# A minibinder against a C39 family peptidase

The binder covers a patch of loops and short strands on a C39 family peptidase from an unclassified Rathayibacter. Tryptophan and leucine side chains offer nonpolar surface there, beside a polar loop of aspartate, asparagine and threonine.

Target sequence: MILAMAILGGGAVAAQAASRYVGSPVVVQEQSNWCWVAAGKSLTSYHAGSNPSQCTAYKWGKGGSTCPNNTGTLGNIYSILVSAGLANPGSISSGSRSFSNIQGDLNVNRPAVARWGWDNTGGSTGHIVVIRGYDNSVSTVSYMNPLNSSYQSNTYSWMVAGGGHKWTDTLYGAAN

Starting binder, 66 residues: MSELLKQLLKAIEEKNKEEAKKIANEMDEKGELTSESSYIINQHAEKNGYKSLKKTSSGQEIVEKQ

Folding the sequences together gives this model.
Amino acid sequence: MILAMAILGGGAVAAQAASRYVGSPVVVQEQSNWCWVAAGKSLTSYHAGSNPSQCTAYKWGKGGSTCPNNTGTLGNIYSILVSAGLANPGSISSGSRSFSNIQGDLNVNRPAVARWGWDNTGGSTGHIVVIRGYDNSVSTVSYMNPLNSSYQSNTYSWMVAGGGHKWTDTLYGAAN
Amino acid sequence: MSELLKQLLKAIEEKNKEEAKKIANEMDEKGELTSESSYIINQHAEKNGYKSLKKTSSGQEIVEKQ
Repeated sequence: MILAMAILGGGAVAAQAASRYVGSPVVVQEQSNWCWVAAGKSLTSYHAGSNPSQCTAYKWGKGGSTCPNNTGTLGNIYSILVSAGLANPGSISSGSRSFSNIQGDLNVNRPAVARWGWDNTGGSTGHIVVIRGYDNSVSTVSYMNPLNSSYQSNTYSWMVAGGGHKWTDTLYGAAN
Repeated sequence: MSELLKQLLKAIEEKNKEEAKKIANEMDEKGELTSESSYIINQHAEKNGYKSLKKTSSGQEIVEKQ
């Protein structure tokens, strides 16, 4: 009886319009190849209150004593998060992350990082953004783009493939 | 912003597809199709009614929307 009542209450979830936005801050990349640096700094600022310079975040990501204008990977972002002291630096997966999983991430304050591969390089070069919001009623995500000084939004389908990119890799689950 | 990038954006605005293709291939040869420049080009292409820039077997092409 009690279990049946709990199942009935749990099993009748009405579909709802939902939205959520988390404040992974806008960080404008200081060098043309530092989208990964800016993404890491945004996440460390959000989770740990750690606000390194971009050169310091670069060194956390790649080691060494200099911060040249070099590209980086989601693995380098993972290293930034480790150095910032995040309890969980997250997981890296290939491909896009489903809209429902993005919503789940954001519902527990875990902005995800998307890597876009550019079609005009066959994906050998790309760009990195931090997914920090969603609106289920219009199927959009909000993201921090290190090349823009304010948050941007687009449809989830455009995030997966559009604007000359395909979404090739995801870092998700980063948390303090 | 590089000289070639400025010229490419102008060719895109003017719907001069042949000039855009020529400049994009020159940028590719010179290593100027970076993460940042690719973002700028593709955003501009989309705003101006194209789909994107894409590398094909014959080089850089500006892709029409379907």

All structures and binding effects here are computed, not measured.

The binder's third helix lays Ser35, Ser38 and Tyr39 against target Trp118, while its two strands meet the target loop around Asn120. Each candidate is made from, and compared with, the best design so far, called the reference.

## The third helix and the first strand

Candidate 1 carries N42Y/E46D/K55N, and its predicted binding is greatly reduced. In the reference, binder Asn42 and Glu46 hydrogen-bond to target Asn120 and Trp158, respectively, and binder Lys55, in the first strand, pairs its backbone with target Asp119. The candidate cannot be placed confidently on the target, so the effects of the bulkier tyrosine and the two shorter side chains remain unresolved.

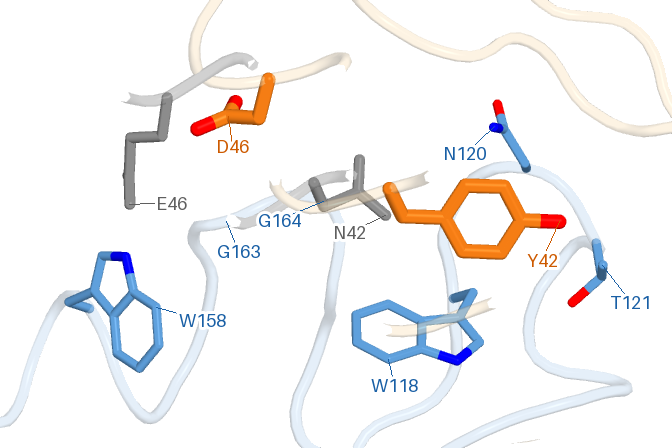
N42Y/E46D near target Trp118, Asn120 and Trp158, with old side chains gray, new ones orange and target residues blue. Each close-up shows one of several predicted models, with close polar atoms joined by dashes; some don't hold up in repeat predictions, and the text doesn't count them.

With E36R/Q43H/K55S, candidate 2 has much lower predicted affinity. Binder Glu36 originally rests against target Ser32 and Leu147, Gln43 only grazes target Gln152, and Lys55 lies against target Asn120. Serine would offer less packing surface than lysine, but no reliable complex emerges, and none of the mutations can be singled out.

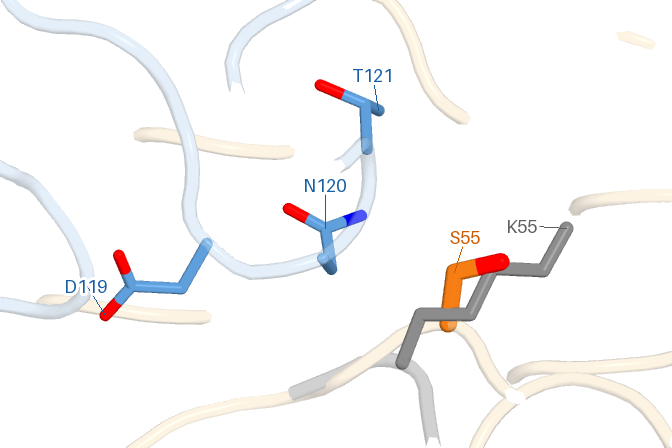
K55S beside target Asp119, Asn120 and Thr121.

Candidate 3, E46I/K55L, is predicted to bind far more weakly. Both mutations exchange a charged side chain for a branched hydrocarbon, and isoleucine cannot accept the hydrogen bond from target Trp158. That is a plausible cost, although the binder's position is too uncertain to confirm it.

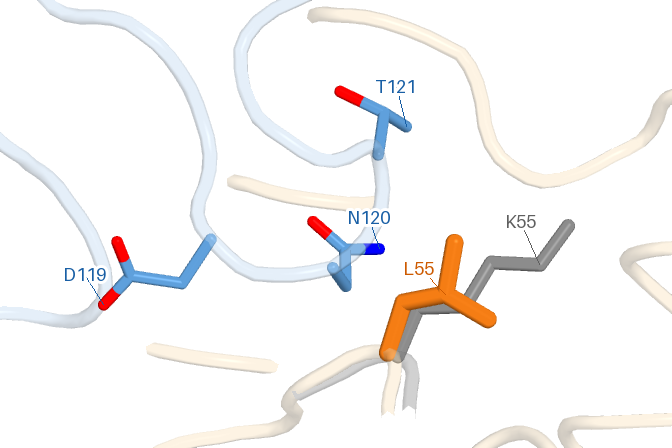
K55L beside target Asp119, Asn120 and Thr121.

The single mutation Y39D sharply reduces predicted binding in candidate 4. Binder Tyr39 sets its ring against target Trp118 and Leu147 and hydrogen-bonds to target Asn145. No dependable arrangement is found for the mutant, probably because aspartate removes the ring and brings a charge to a nonpolar patch.

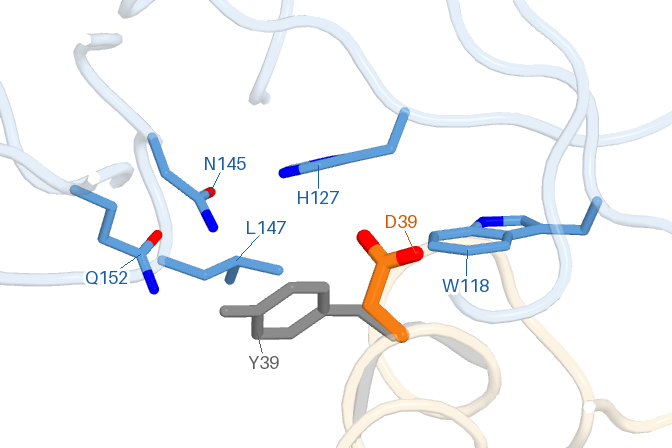
Y39D overlaid on the reference pose, near target Trp118, Asn145 and Leu147.

Candidate 5 combines E46V/K55G, and predicted affinity is much lower. Valine has no side-chain acceptor for target Trp158, and glycine may loosen the strand that pairs with target Asp119. Both explanations are inferences, since the modelled complex is unreliable.

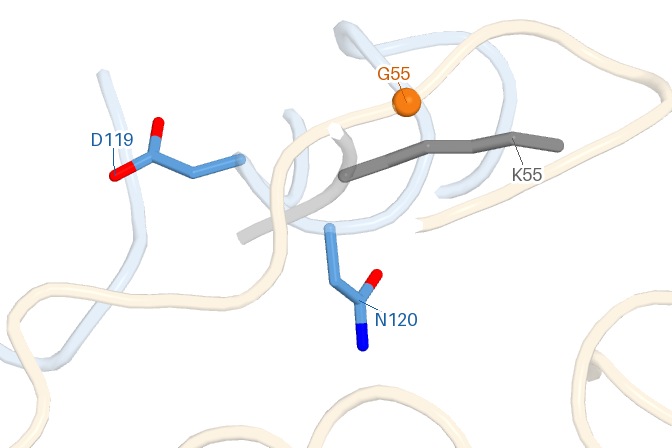
K55G beside target Asp119 and Asn120.

## Around target Trp118 and Asn120

Candidate 6 carries N42Y alone, and predicted binding is weaker. Like the asparagine, the tyrosine contacts target Gly163 and Gly164. It also leans on target Trp118 and Asn120 and hydrogen-bonds to the latter's backbone, but binder Glu46 loses its bond to target Trp158. A larger residue may thus gain contacts locally while disturbing the fit one helical turn away. The steeper fall in candidate 1 suggests that E46D, K55N or both added to the damage there.

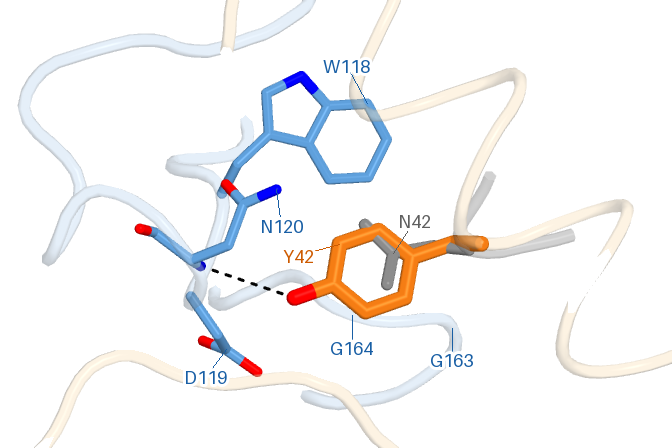
N42Y among target Trp118, Asn120, Gly163 and Gly164.

In candidate 7, L53M/K54D greatly lowers predicted affinity. In the reference's first strand, Leu53 sits against target Asn120, while Lys54 only brushes target Asp119 and Asn120. The new aspartate could repel Asp119 or destabilize the strand, but without a trustworthy pose the methionine cannot be excluded as a cause.

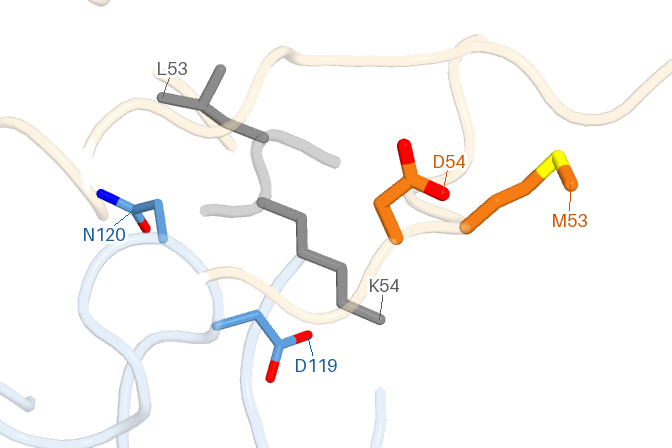
L53M/K54D overlaid on the reference pose, beside target Asp119 and Asn120.

Candidate 8, Y39T/Q60T, shows far weaker predicted binding. Threonine is probably too short either to span target Trp118 and Leu147, as Tyr39 does, or to reach the backbone of target Asn120, to which Gln60 hydrogen-bonds from the second strand. The binder's placement is uncertain, though candidate 4 suggests that losing the tyrosine matters.

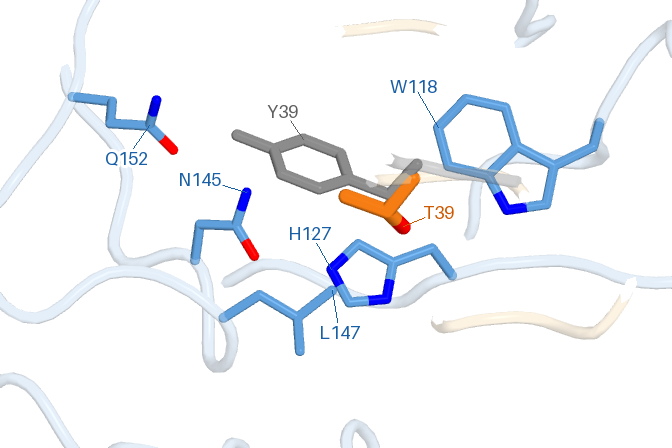
Y39T near target Trp118, Asn145 and Leu147.

## The helix face and the strand edges

Candidate 9 introduces E36K, and predicted binding is improved. Near the start of the third helix, lysine keeps the glutamate's contact with target Leu147 and gives up the one with target Ser32. Its longer hydrocarbon stem or positive charge may suit this site, but the contacts alone do not explain the gain. This candidate becomes the reference.

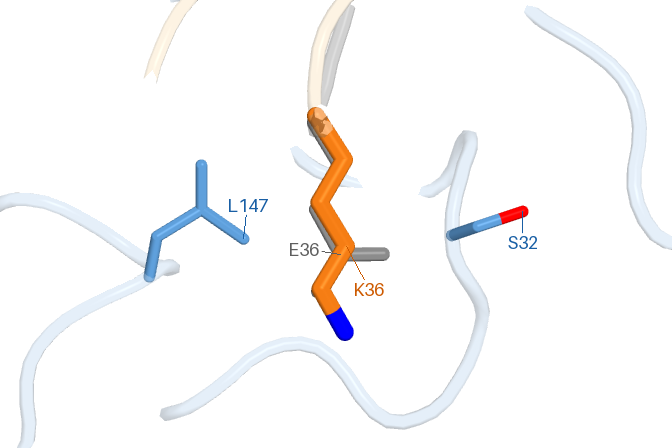
E36K beside target Ser32 and Leu147.

Adding K54E/Q60E in candidate 10 makes predicted binding much weaker. Glutamine at position 60 can donate a hydrogen bond to the backbone of target Asn120, whereas charged glutamate cannot. Both mutations also bring negative charge toward the loop bearing target Asp119. Either effect might explain why no convincing complex is found.

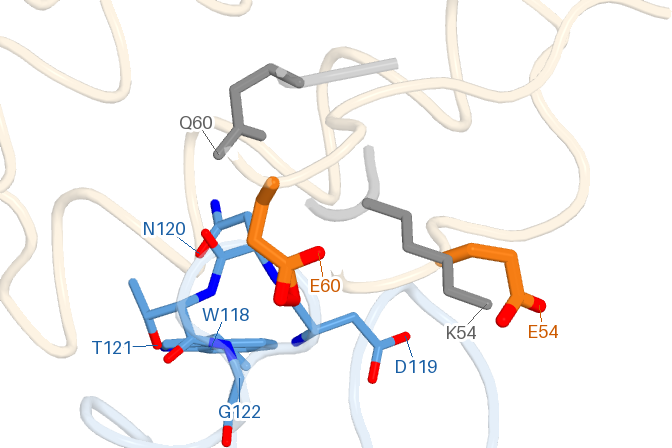
K54E/Q60E near target Asp119, Asn120 and Thr121.

Candidate 11 carries K36E/N42Q/H44S and has higher predicted affinity. The restored Glu36 again touches target Ser32. Binder Gln42 stays against target Gly163 and Gly164 but lacks the asparagine's hydrogen bond to Asn120, and position 44 has no persistent target contact before or after.

Elsewhere, binder Leu33 settles against target Asn120 and Thr121, and binder Lys55 also reaches Thr121. Binder Glu46 loses its bond to target Trp158, and Leu53 its packing against target Asn120. The gain may reflect a shifted fit along the target loop, but it cannot be assigned to one mutation. All three pass into the new reference.

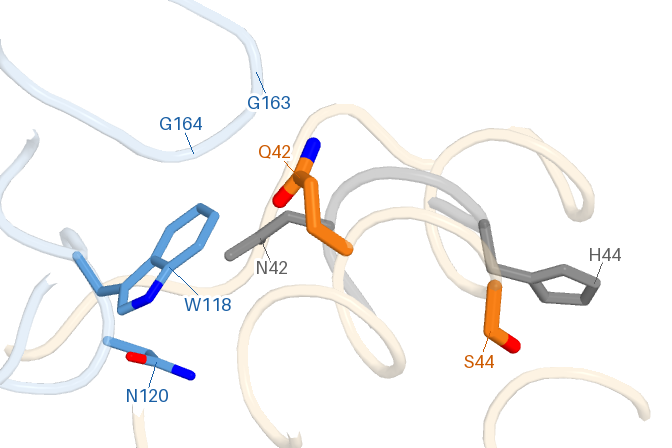
N42Q/H44S, shown with target Trp118, Asn120, Gly163 and Gly164.

For candidate 12, E36A/K54Q/K55G, predicted binding is greatly reduced. Binder Ala36 touches target Ser32 but no longer Leu147, and Gln54 remains marginal. Gly55 keeps the backbone bond to target Asp119 but loses the packing against Asn120 and Thr121, and binder Leu33 also parts from Asn120. Hydrogen bonds gained from binder Glu46 to target Trp158, and between the backbones of binder Leu53 and target Asn120, apparently do not make up for the lost side-chain packing.

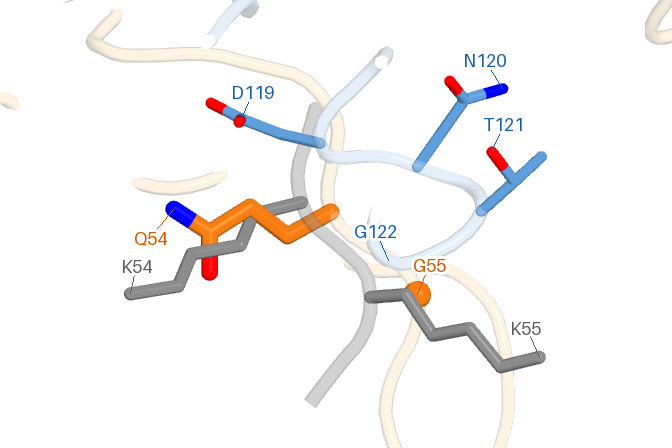
K54Q/K55G beside target Asp119, Asn120 and Thr121.

## The binder's loops and the adjoining helix

Candidate 13 pairs L33F/Q60R, and predicted affinity is far lower. In the reference, the binder's loop residue Leu33 nestles against target Asn120 and Thr121 and bonds through its backbone to target Thr125, while Gln60 bonds to the Asn120 backbone. The larger replacements may crowd this target loop, although their positions cannot be modelled with confidence.

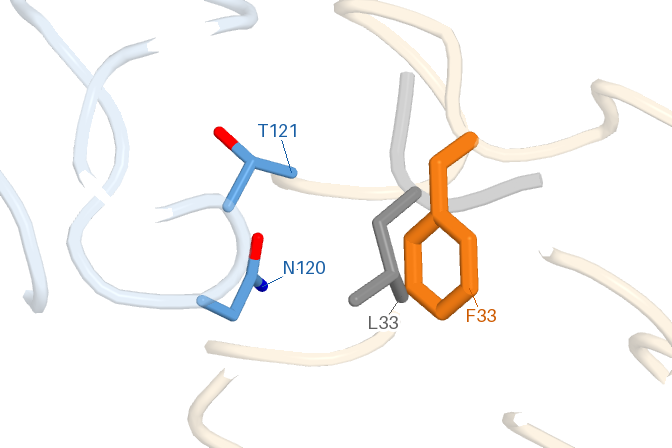
L33F beside target Asn120 and Thr121.

S38I, the only mutation in candidate 14, leaves predicted binding much weaker. Binder Ser38 fits against target Trp118 and hydrogen-bonds to target Asn120. Isoleucine removes the hydroxyl and adds branched bulk, which probably explains why the binder has no well-defined placement.

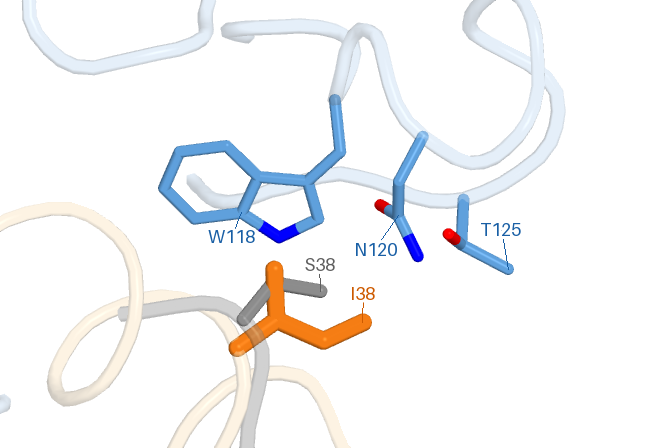
S38I among target Trp118, Asn120 and Thr125.

With E36K/S58E, candidate 15 shows stronger predicted binding. Binder Lys36 keeps the glutamate's contacts with target Ser32 and Leu147, and loop position 58 makes no lasting target contact as either residue. Binder Glu46 regains its bond to target Trp158, and Leu53 pairs its backbone with target Asn120, while Leu33 loses its Asn120 contact. The result agrees with candidate 9, though S58E may contribute. Both mutations are kept.

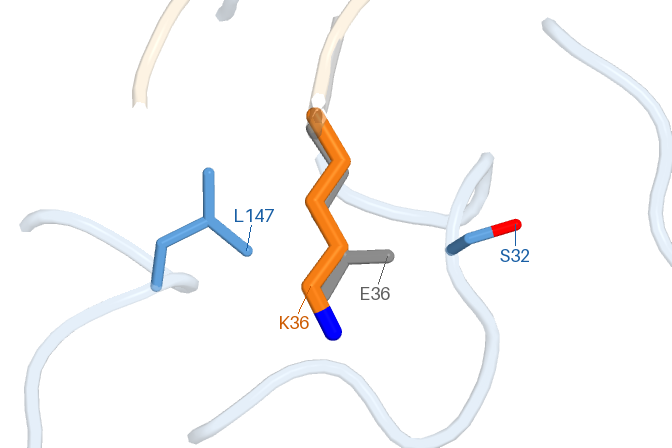
E36K with target Ser32 and Leu147.

## The interface as a whole

Candidate 15 is the best design overall. It differs from the start by E36K/N42Q/H44S/S58E, its predicted binding is much stronger than that of the starting binder, and its interface is modelled with confidence.

Final binder: MSELLKQLLKAIEEKNKEEAKKIANEMDEKGELTSKSSYIIQQSAEKNGYKSLKKTSEGQEIVEKQ

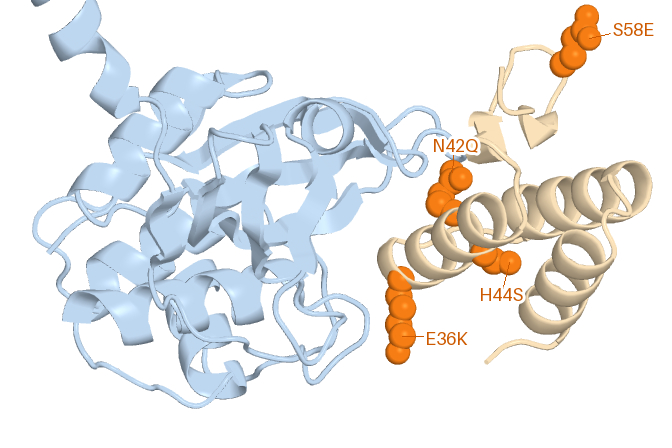
The final complex, with the target pale blue, the binder pale orange and side chains that differ from the start as orange spheres.

The predictions favor a helix anchored on target Trp118, with a small hydroxyl-bearing residue at binder position 38 and a tyrosine at 39 that also reaches target Leu147 and Asn145. Binder Ser35, never varied, hydrogen-bonds to target Trp118 and Gly126. Lysine is favored at binder position 36, though glutamate is tolerated. Glutamine fits at 42, and glutamate at 46 supplies an acceptor for target Trp158, although neither choice is tested alone and that bond is absent from one improved design.

Along the target's Asn120 loop, the predictions favor keeping binder Leu33, Leu53, Lys54, Lys55 and Gln60, a group that provides backbone pairing, side-chain packing and a hydrogen-bond donor. Every candidate that replaces Lys55 has far weaker predicted binding, though the evidence for all these positions comes from combined mutations. The predictions argue against branched bulk at 38, loss of the ring at 39, tyrosine at 42 and, more tentatively, acidic residues on the strands near target Asp119.